# Side-chain substitutions in a minibinder for a ferritin/Dps protein

Target, a ferritin/Dps domain-containing protein from Bacilli: MEHTSHPHVSNEDNKKVQDIVNKVVATEAVYLFKLYHRHFYVKGSHFFTLHEKFEELYTHTTEVFDEVAERLLAIDGQPYSSMTEFIEHSALEDYPQSKKTADMDMVRDTISDIHAIVKLLVDAIELTSEVGDSVTEDLLIGYKTEYDKQIWMLNAFLGRAAE

Starting design, an 84-residue minibinder: SEESRIVREIARTIIRAANYVIEAYSGDDDGDDPRIREQRAHLGRLVRRLEEAMENGESNEDILLLVRVILRAMKRLVRAAERQ

In silico complex, binder last:
């Protein structure tokens, strides 16, 4: 505890928190550029809505990326900061995406990506809860809450499209 | 479903217990300790989040995650207060 920013968490436990939070950093970075791809290449009758929606999503993702990396700094961690590191440590796969993906498939892919992020966030919430890092825990719960809302809204969009 | 009804009863019970713990350590003496104050505030935020999850019809898995998180936070607050 003597060398951490939260003195009620052991150095060993703080290292565990640093590692999983840094995986969140990497995952958000990969997700960010997947959203830019969808924003750039979306076509079809839903273009105006989805072009704007993907921008809303990457704007939120940028905020999460910055905030979670700064929390990592605050707990004496070292955020990943190169594309190589992001790709190596992300829960999301990075590979060249098709420029011809149908707009509805882009939405389904986005839902799939958010589910993977939420799965990682659940693991991180459990870990921060177990070790007693309440500040990091609160932050991660907030992210999950917003991502759950995004999943609901994107699924609702697909339901309207199916009817 | 029966599972959802049981999960919601567990959640209501945990909310009542958490609110009891929050109130028990809201006295003037307990409120002066910064660590007790912060842990109490944290527990309060978790309770409100669980209440919101129940109101919004969130999944059993999400509700139970918050139940586990609240249980740990309650234990931590009680232990911190006992050291005082």
């Amino acid at each position: 505890m003597e060398h951490t920013s939260h003195p009620h968490v052991s150095n060993e436990d703080n290292k565990k928190v640093q590692d999983i939070v840094n995986k969140v950093v990497a995952t958000e970075a990969v997700y960010l550029f997947k959203l830019y791809h969808r924003h750039f290449y979306v076509k079809g009758s839903h273009f105006f809505t989805l072009h704007e929606k993907f921008e809303e999503l990457y704007t939120h993702t940028t905020e999460v990326f910055d905030e979670v990396a700064e929390r990592l700094l605050a707990i004496d961690g070292q955020p990943y900061s190169s594309m190589t590191e992001f790709i190596e440590h992300s829960a999301l796969e990075d590979y060249p995406q098709s420029k011809k993906t149908a707009d509805m498939d882009m939405v389904r892919d986005t839902i799939s990506d958010i589910h993977a992020i939420v799965k990682l966030l659940v693991d991180a919430i459990e870990l921060t809860s177990e070790v007693g890092d309440s500040v990091t825990e609160d932050l991660l719960i907030g992210y999950k809450t917003e991502y759950d809302k995004q999943i609901w809204m994107l699924n609702a969009f697909l339901g309207r499209a199916a009817e | 479903s029966e599972e959802s009804r049981i999960v919601r009863e567990i959640a209501r019970t945990i909310i009542r217990a958490a609110n009891y713990v929050i109130e028990a350590y809201s006295g003037d003496d307990d409120g002066d300790d910064p660590r007790i104050r912060e842990q109490r505030a944290h527990l309060g935020r978790l309770v409100r989040r669980l209440e919101e999850a129940m109101e919004n019809g969130e999944s059993n898995e999400d509700i139970l995650l918050l139940v586990r998180v609240i249980l740990r936070a309650m234990k931590r607050l009680v232990r911190a207060a006992e050291r005082q």

The site is mostly helical, running from target Val122 to Asp148, with His8 contributed by a loop. It mixes acidic residues (Glu126, Glu130, Glu137, Asp138, Asp148) with nonpolar ones (Val122, Ile125, Ile141), small polar ones and Lys144. The binder meets it with its third and fourth helices.

All structures and binding effects described here are computed, not measured. Each variant makes substitutions in the binder and is compared with the template, the best design up to that point.

## Arg35 to Phe and Leu46 to Phe

Binder Arg35 lies against target His8 and hydrogen-bonds to it, while Leu46 grazes target Glu137 and Ile141. What do two aromatic rings do on helix 3?

Result: The variant is predicted to bind far worse, with no reliable placement on the target. Phenylalanine cannot supply arginine's hydrogen bond and may crowd position 46, but either substitution could be responsible.

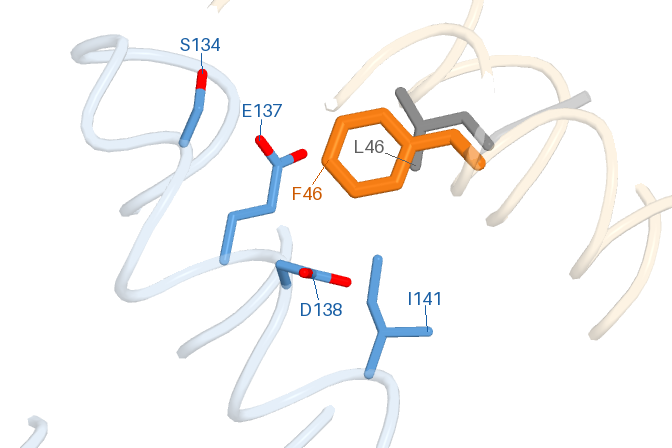
Leu46 to Phe near target Glu137 and Ile141, with the old side chain in gray, the new in orange and target residues in blue. These views use one predicted model apiece and draw its polar contacts as dashes; only those that persist from model to model count as bonds in the text.

## Asp62 to Asn and Val69 to Tyr

On binder helix 4, Asp62 forms a salt bridge with target Lys144 but sits near the similarly charged Asp148. Val69 touches target Ser129. How does neutralizing one and enlarging the other work out?

Result: The pair is computed to be strongly unfavorable, and the binding mode becomes uncertain. Asparagine gives up an attraction along with a repulsion, and tyrosine may be too large; their effects cannot be separated.

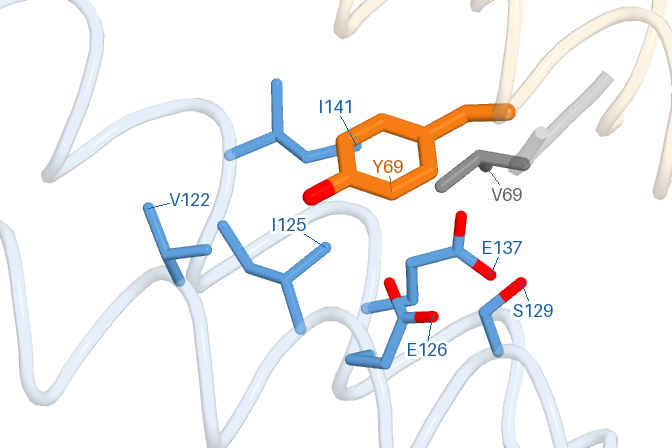
Val69 to Tyr, with target Ile125, Ser129 and Ile141.

## Leu65 to Phe

Binder Leu65 nestles among target Val122, Ile125, Glu126 and Lys144. Does a larger hydrophobic side chain suit this spot?

Result: A much weaker binder is expected, and no dependable complex emerges. Phenylalanine is still nonpolar, so the likely problem is shape: a flat, rigid ring may not fit where a branched leucine does.

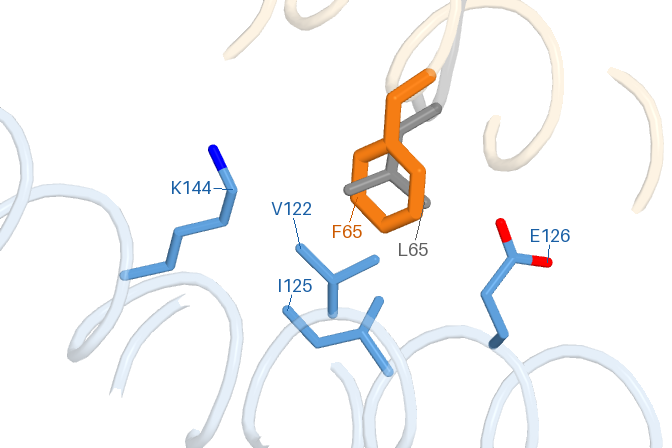
Leu65 to Phe amid target Val122, Ile125, Glu126 and Lys144.

## Arg35 to Glu and Leu65 to Ser

What happens when the binder's partner for target His8 reverses its charge, and the leucine beside target Val122 and Ile125 becomes small and polar?

Result: This variant is far inferior by the score and has no trustworthy docked structure. Serine would leave nonpolar surface uncovered, and glutamate cannot donate arginine's hydrogen bond. Either could account for the loss.

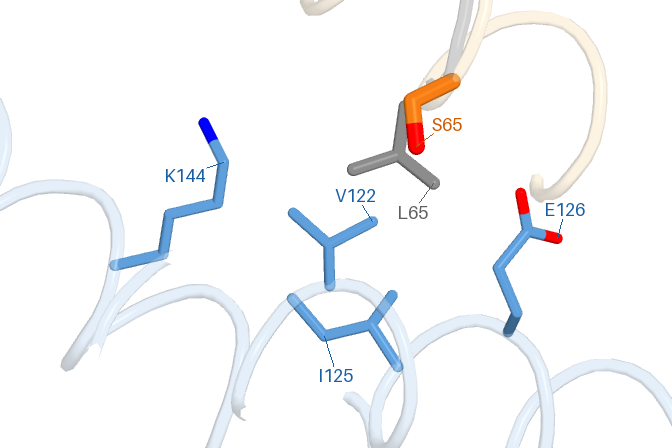
Leu65 to Ser, overlaid on the template's pose near target Val122 and Ile125.

## Arg68 to Thr

Binder Arg68, on helix 4, makes a salt bridge with target Glu126. Can a short, neutral residue stand in?

Result: The substitution is predicted to be severely damaging, leaving the binder's position unresolved. Threonine lacks both the charge and the reach to pair with Glu126, and its β-branched shape is also less suited to a helix.

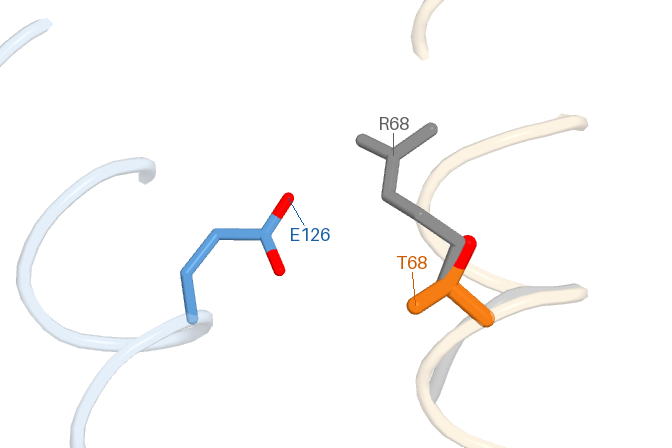
Arg68 to Thr, overlaid on the template's pose beside target Glu126.

## Leu66 to Tyr

Binder Leu66, also on helix 4, only brushes target Ile141. What does a large, polar-tipped ring do here?

Result: The variant is predicted to bind far better and becomes the template. Tyr66 lightly touches target Ile141 and Lys144, while binder Leu65 loses contact with target Ile125. These modest changes do not explain so large a gain, though the ring may help fill the edge of the interface.

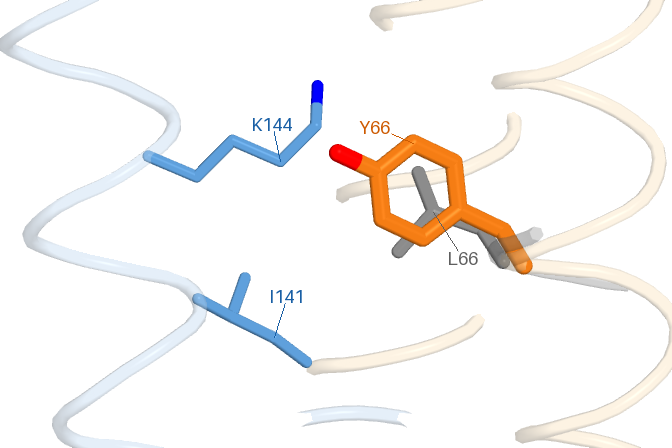
Leu66 to Tyr beside target Ile141 and Lys144.

## Asp28 to Gly

Binder Asp28, in helix 2, has no consistent contact with the target. Does removing its side chain matter?

Result: The substitution is predicted to be tolerated, with essentially no change, and the template stays. Gly28 makes no lasting contact either, which probably explains the indifference.

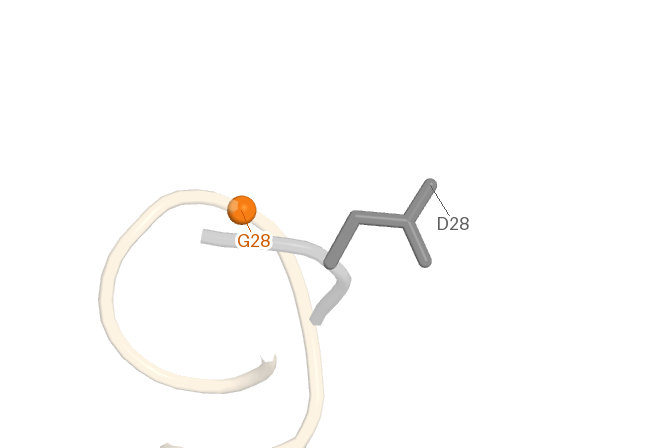
Asp28 to Gly, with the old binder overlaid on the new pose and no target residue near enough to draw.

## Asp62 to Val and Leu65 to Trp

Binder Asp62 pairs with target Lys144, and Leu65 now rests against target Val122, Glu126 and Lys144. Is a more hydrophobic helix 4 of use?

Result: Predicted binding is far worse, with no credible arrangement of the complex. Valine forfeits the salt bridge, and tryptophan is bulkier than the phenylalanine tried at position 65. Crowding is plausible but is not isolated here.

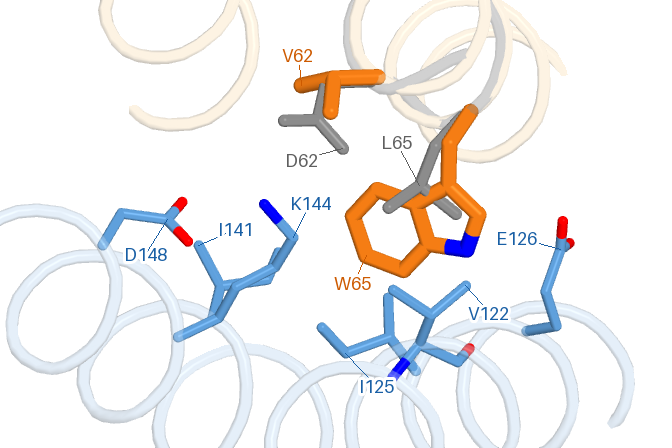
Leu65 to Trp and Asp62 to Val, overlaid on the template's pose near target Val122, Lys144 and Asp148.

## Arg45 to Asn

From binder helix 3, Arg45 forms a salt bridge with target Asp138. Will a neutral amide serve instead?

Result: The variant is expected to be a weaker binder. Asn45 hardly reaches Asp138, and although binder Leu65 regains contact with target Ile125, this apparently does not make up for the missing charge pair.

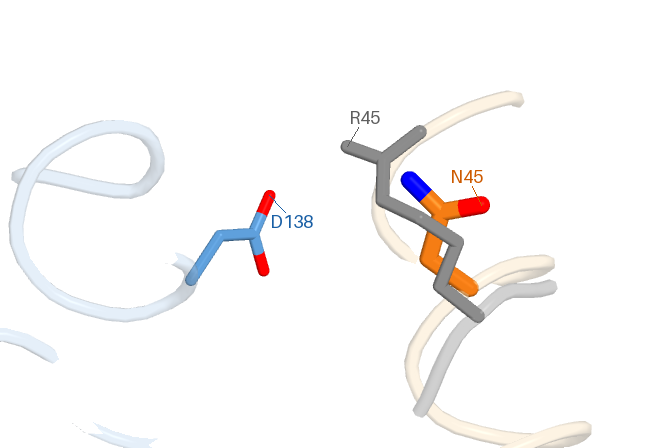
Arg45 to Asn opposite target Asp138.

## Leu46 to Ile and Val69 to Tyr

Binder Leu46 skims target Glu137 and Ile141, and Val69 meets target Ser129. How does a leucine isomer fare together with tyrosine at position 69?

Result: The combination is computed to be highly unfavorable, and its placement is unreliable. Both variants carrying Tyr69 fare badly, which suggests limited room there, but each includes a second substitution that could be to blame.

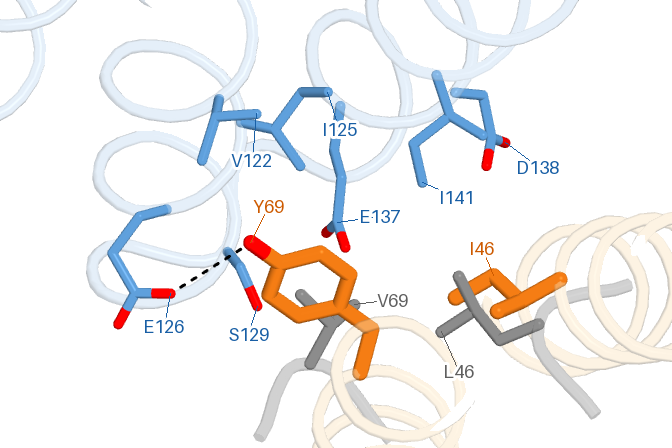
Val69 to Tyr and Leu46 to Ile, with target Ile125, Ser129, Glu137 and Ile141.

## Leu46 to Tyr and Arg49 to Ala

Binder Arg49 lies along target Ile141 and hydrogen-bonds to Thr145; one helical turn away, Leu46 just reaches target Glu137 and Ile141. What follows from shifting bulk from position 49 to 46?

Result: By the score this variant is far inferior, and no binding mode is established. Alanine can replace neither arginine's long aliphatic stem nor its hydrogen bond, and tyrosine may add a steric problem of its own.

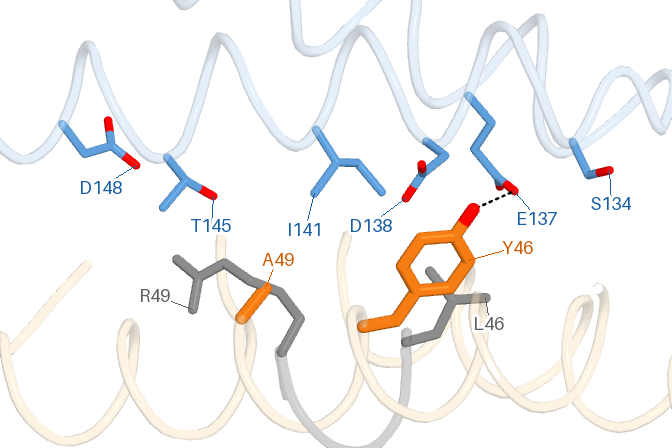
Leu46 to Tyr and Arg49 to Ala near target Glu137, Ile141 and Thr145.

## Arg45 to Ile and Leu46 to Arg

Binder Arg45 pairs with target Asp138, while Leu46 has only glancing contact with target Glu137 and Ile141. Can the positive charge move along by one residue?

Result: The variant is predicted to bind worse. Arg46 bridges to target Glu137 and Asp138 and leans on Ile141, which binder Tyr66 also meets more fully. However, Ile45 scarcely touches Asp138, binder His42 loses its hydrogen bond to that residue, and binder Val69 leaves target Ser129. The new salt bridges seem not to repay the disruption.

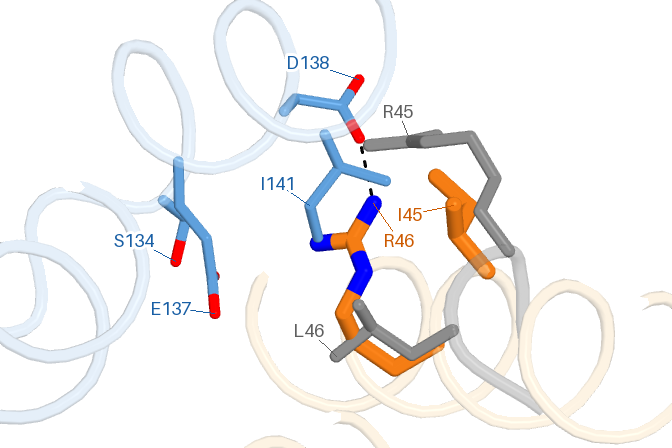
Leu46 to Arg and Arg45 to Ile facing target Glu137, Asp138 and Ile141.

## Asp30 to Thr and Tyr66 to Leu

Binder Asp30, in helix 2, makes no persistent target contact, and Tyr66 brushes target Ile141 and Lys144. What is the effect of changing the first and restoring leucine at the second?

Result: A far weaker binder is expected. Thr30 stays off the target, and Leu66 grazes only Ile141. Since tyrosine alone produced a large predicted gain, its removal is the likely cause.

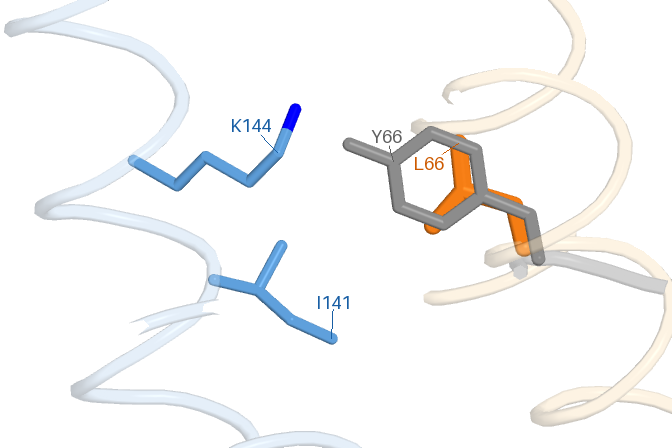
Tyr66 to Leu beside target Ile141 and Lys144.

## Leu46 to Asn

Binder Leu46 makes only slight contact with target Glu137 and Ile141. Is a polar residue of similar size a good fit?

Result: This single substitution is predicted to be very damaging, with no convincing docked structure. Leucine's sparse target contacts do not explain this. It may support the binder's own packing, and asparagine is also a poorer helix former.

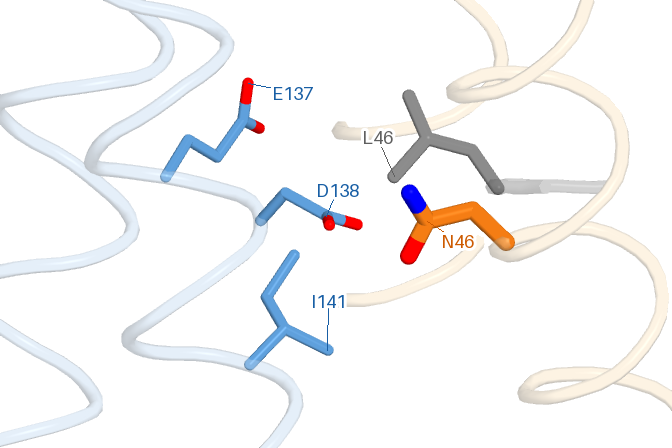
Leu46 to Asn near target Glu137, Asp138 and Ile141.

## Glu61 to Asp and Val69 to Leu

On binder helix 4, Glu61 has no regular target partner and Val69 touches target Ser129. What comes of shortening one and lengthening the other by a carbon?

Result: The pair is computed to be favorable and becomes the template. Leu69 settles against target Ile125 and Ile141, Asp61 remains without a partner, and binder Arg35 recovers its hydrogen bond to target His8. Leucine's nonpolar contacts are the likeliest source of the gain, although neither substitution is tested alone.

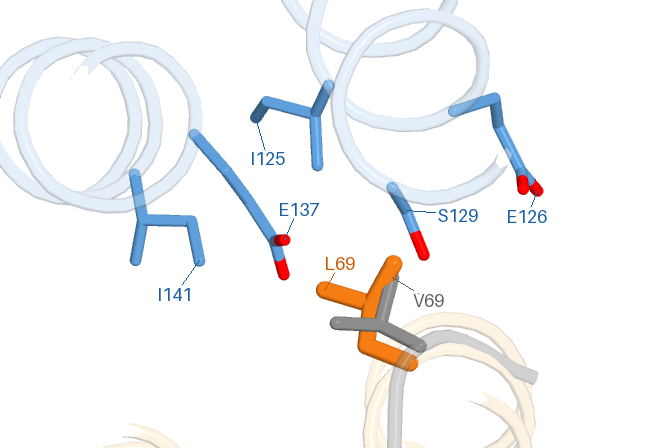
Val69 to Leu, with target Ile125, Ser129 and Ile141.

## Arg72 to Phe

Binder Arg72 forms salt bridges with target Glu126 and Glu130, hydrogen-bonds to Ser129, and lies against Ser129 and Glu130. How does an aromatic ring compare?

Result: The variant is predicted to bind much worse. Phe72 still rests against Ser129 and Glu130, but the salt bridges and hydrogen bond vanish. Binder Glu58 is no longer near the like-charged target Asp148, yet that relief apparently counts for little. This acidic patch seems to need charge as well as cover.

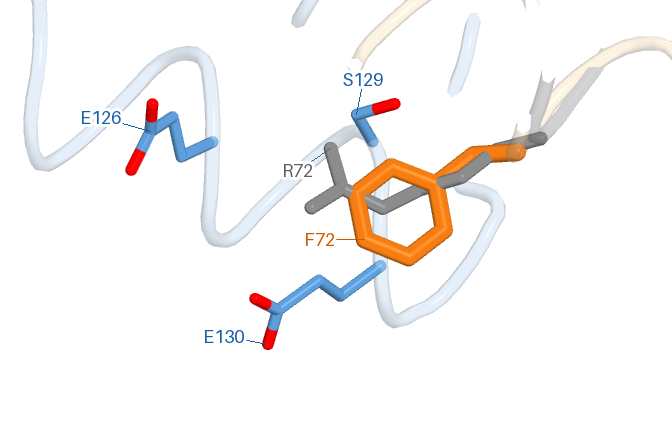
Arg72 to Phe beside target Glu126, Ser129 and Glu130.

## What the target wants from a binder

The best design carries Leu66 to Tyr, Glu61 to Asp and Val69 to Leu. It is predicted to bind far better than the starting design, with a confidently modelled interface.

Final design: SEESRIVREIARTIIRAANYVIEAYSGDDDGDDPRIREQRAHLGRLVRRLEEAMENGESNDDILLYVRLILRAMKRLVRAAERQ

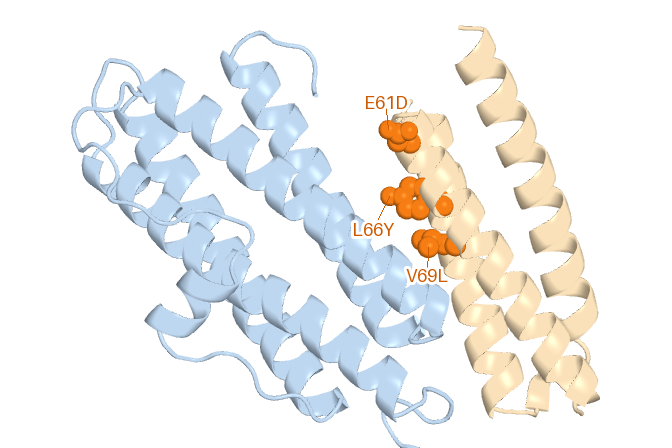
The final complex, with the target in pale blue, the binder in pale orange and side chains differing from the start as orange spheres.

The predictions favor long, positive side chains facing the target's acids: binder Arg45 at Asp138, Arg68 at Glu126, and Arg72 at Glu126 and Glu130. A neutral replacement at any of these is computed to be unfavorable.

At the target's nonpolar patch, they favor binder Leu65 against Val122 and, probably, Leu69 against Ile125 and Ile141. Tyr66 at the edge gives the largest predicted gain, and Leu46 is best retained, even though both touch the target only lightly.

Further contacts come from binder Arg35 with target His8, Arg49 with Ile141 and Thr145, and Asp62 with Lys144, all changed only in paired substitutions. Binder His42 hydrogen-bonds to target Glu137 and Asp138, and Arg76 to the backbone of Ser129 and Glu130; neither is varied.

The predictions argue against aromatic rings at binder positions 65 and 72, and less firmly at 46 and 69, against asparagine at 46, and against giving up the existing salt bridges.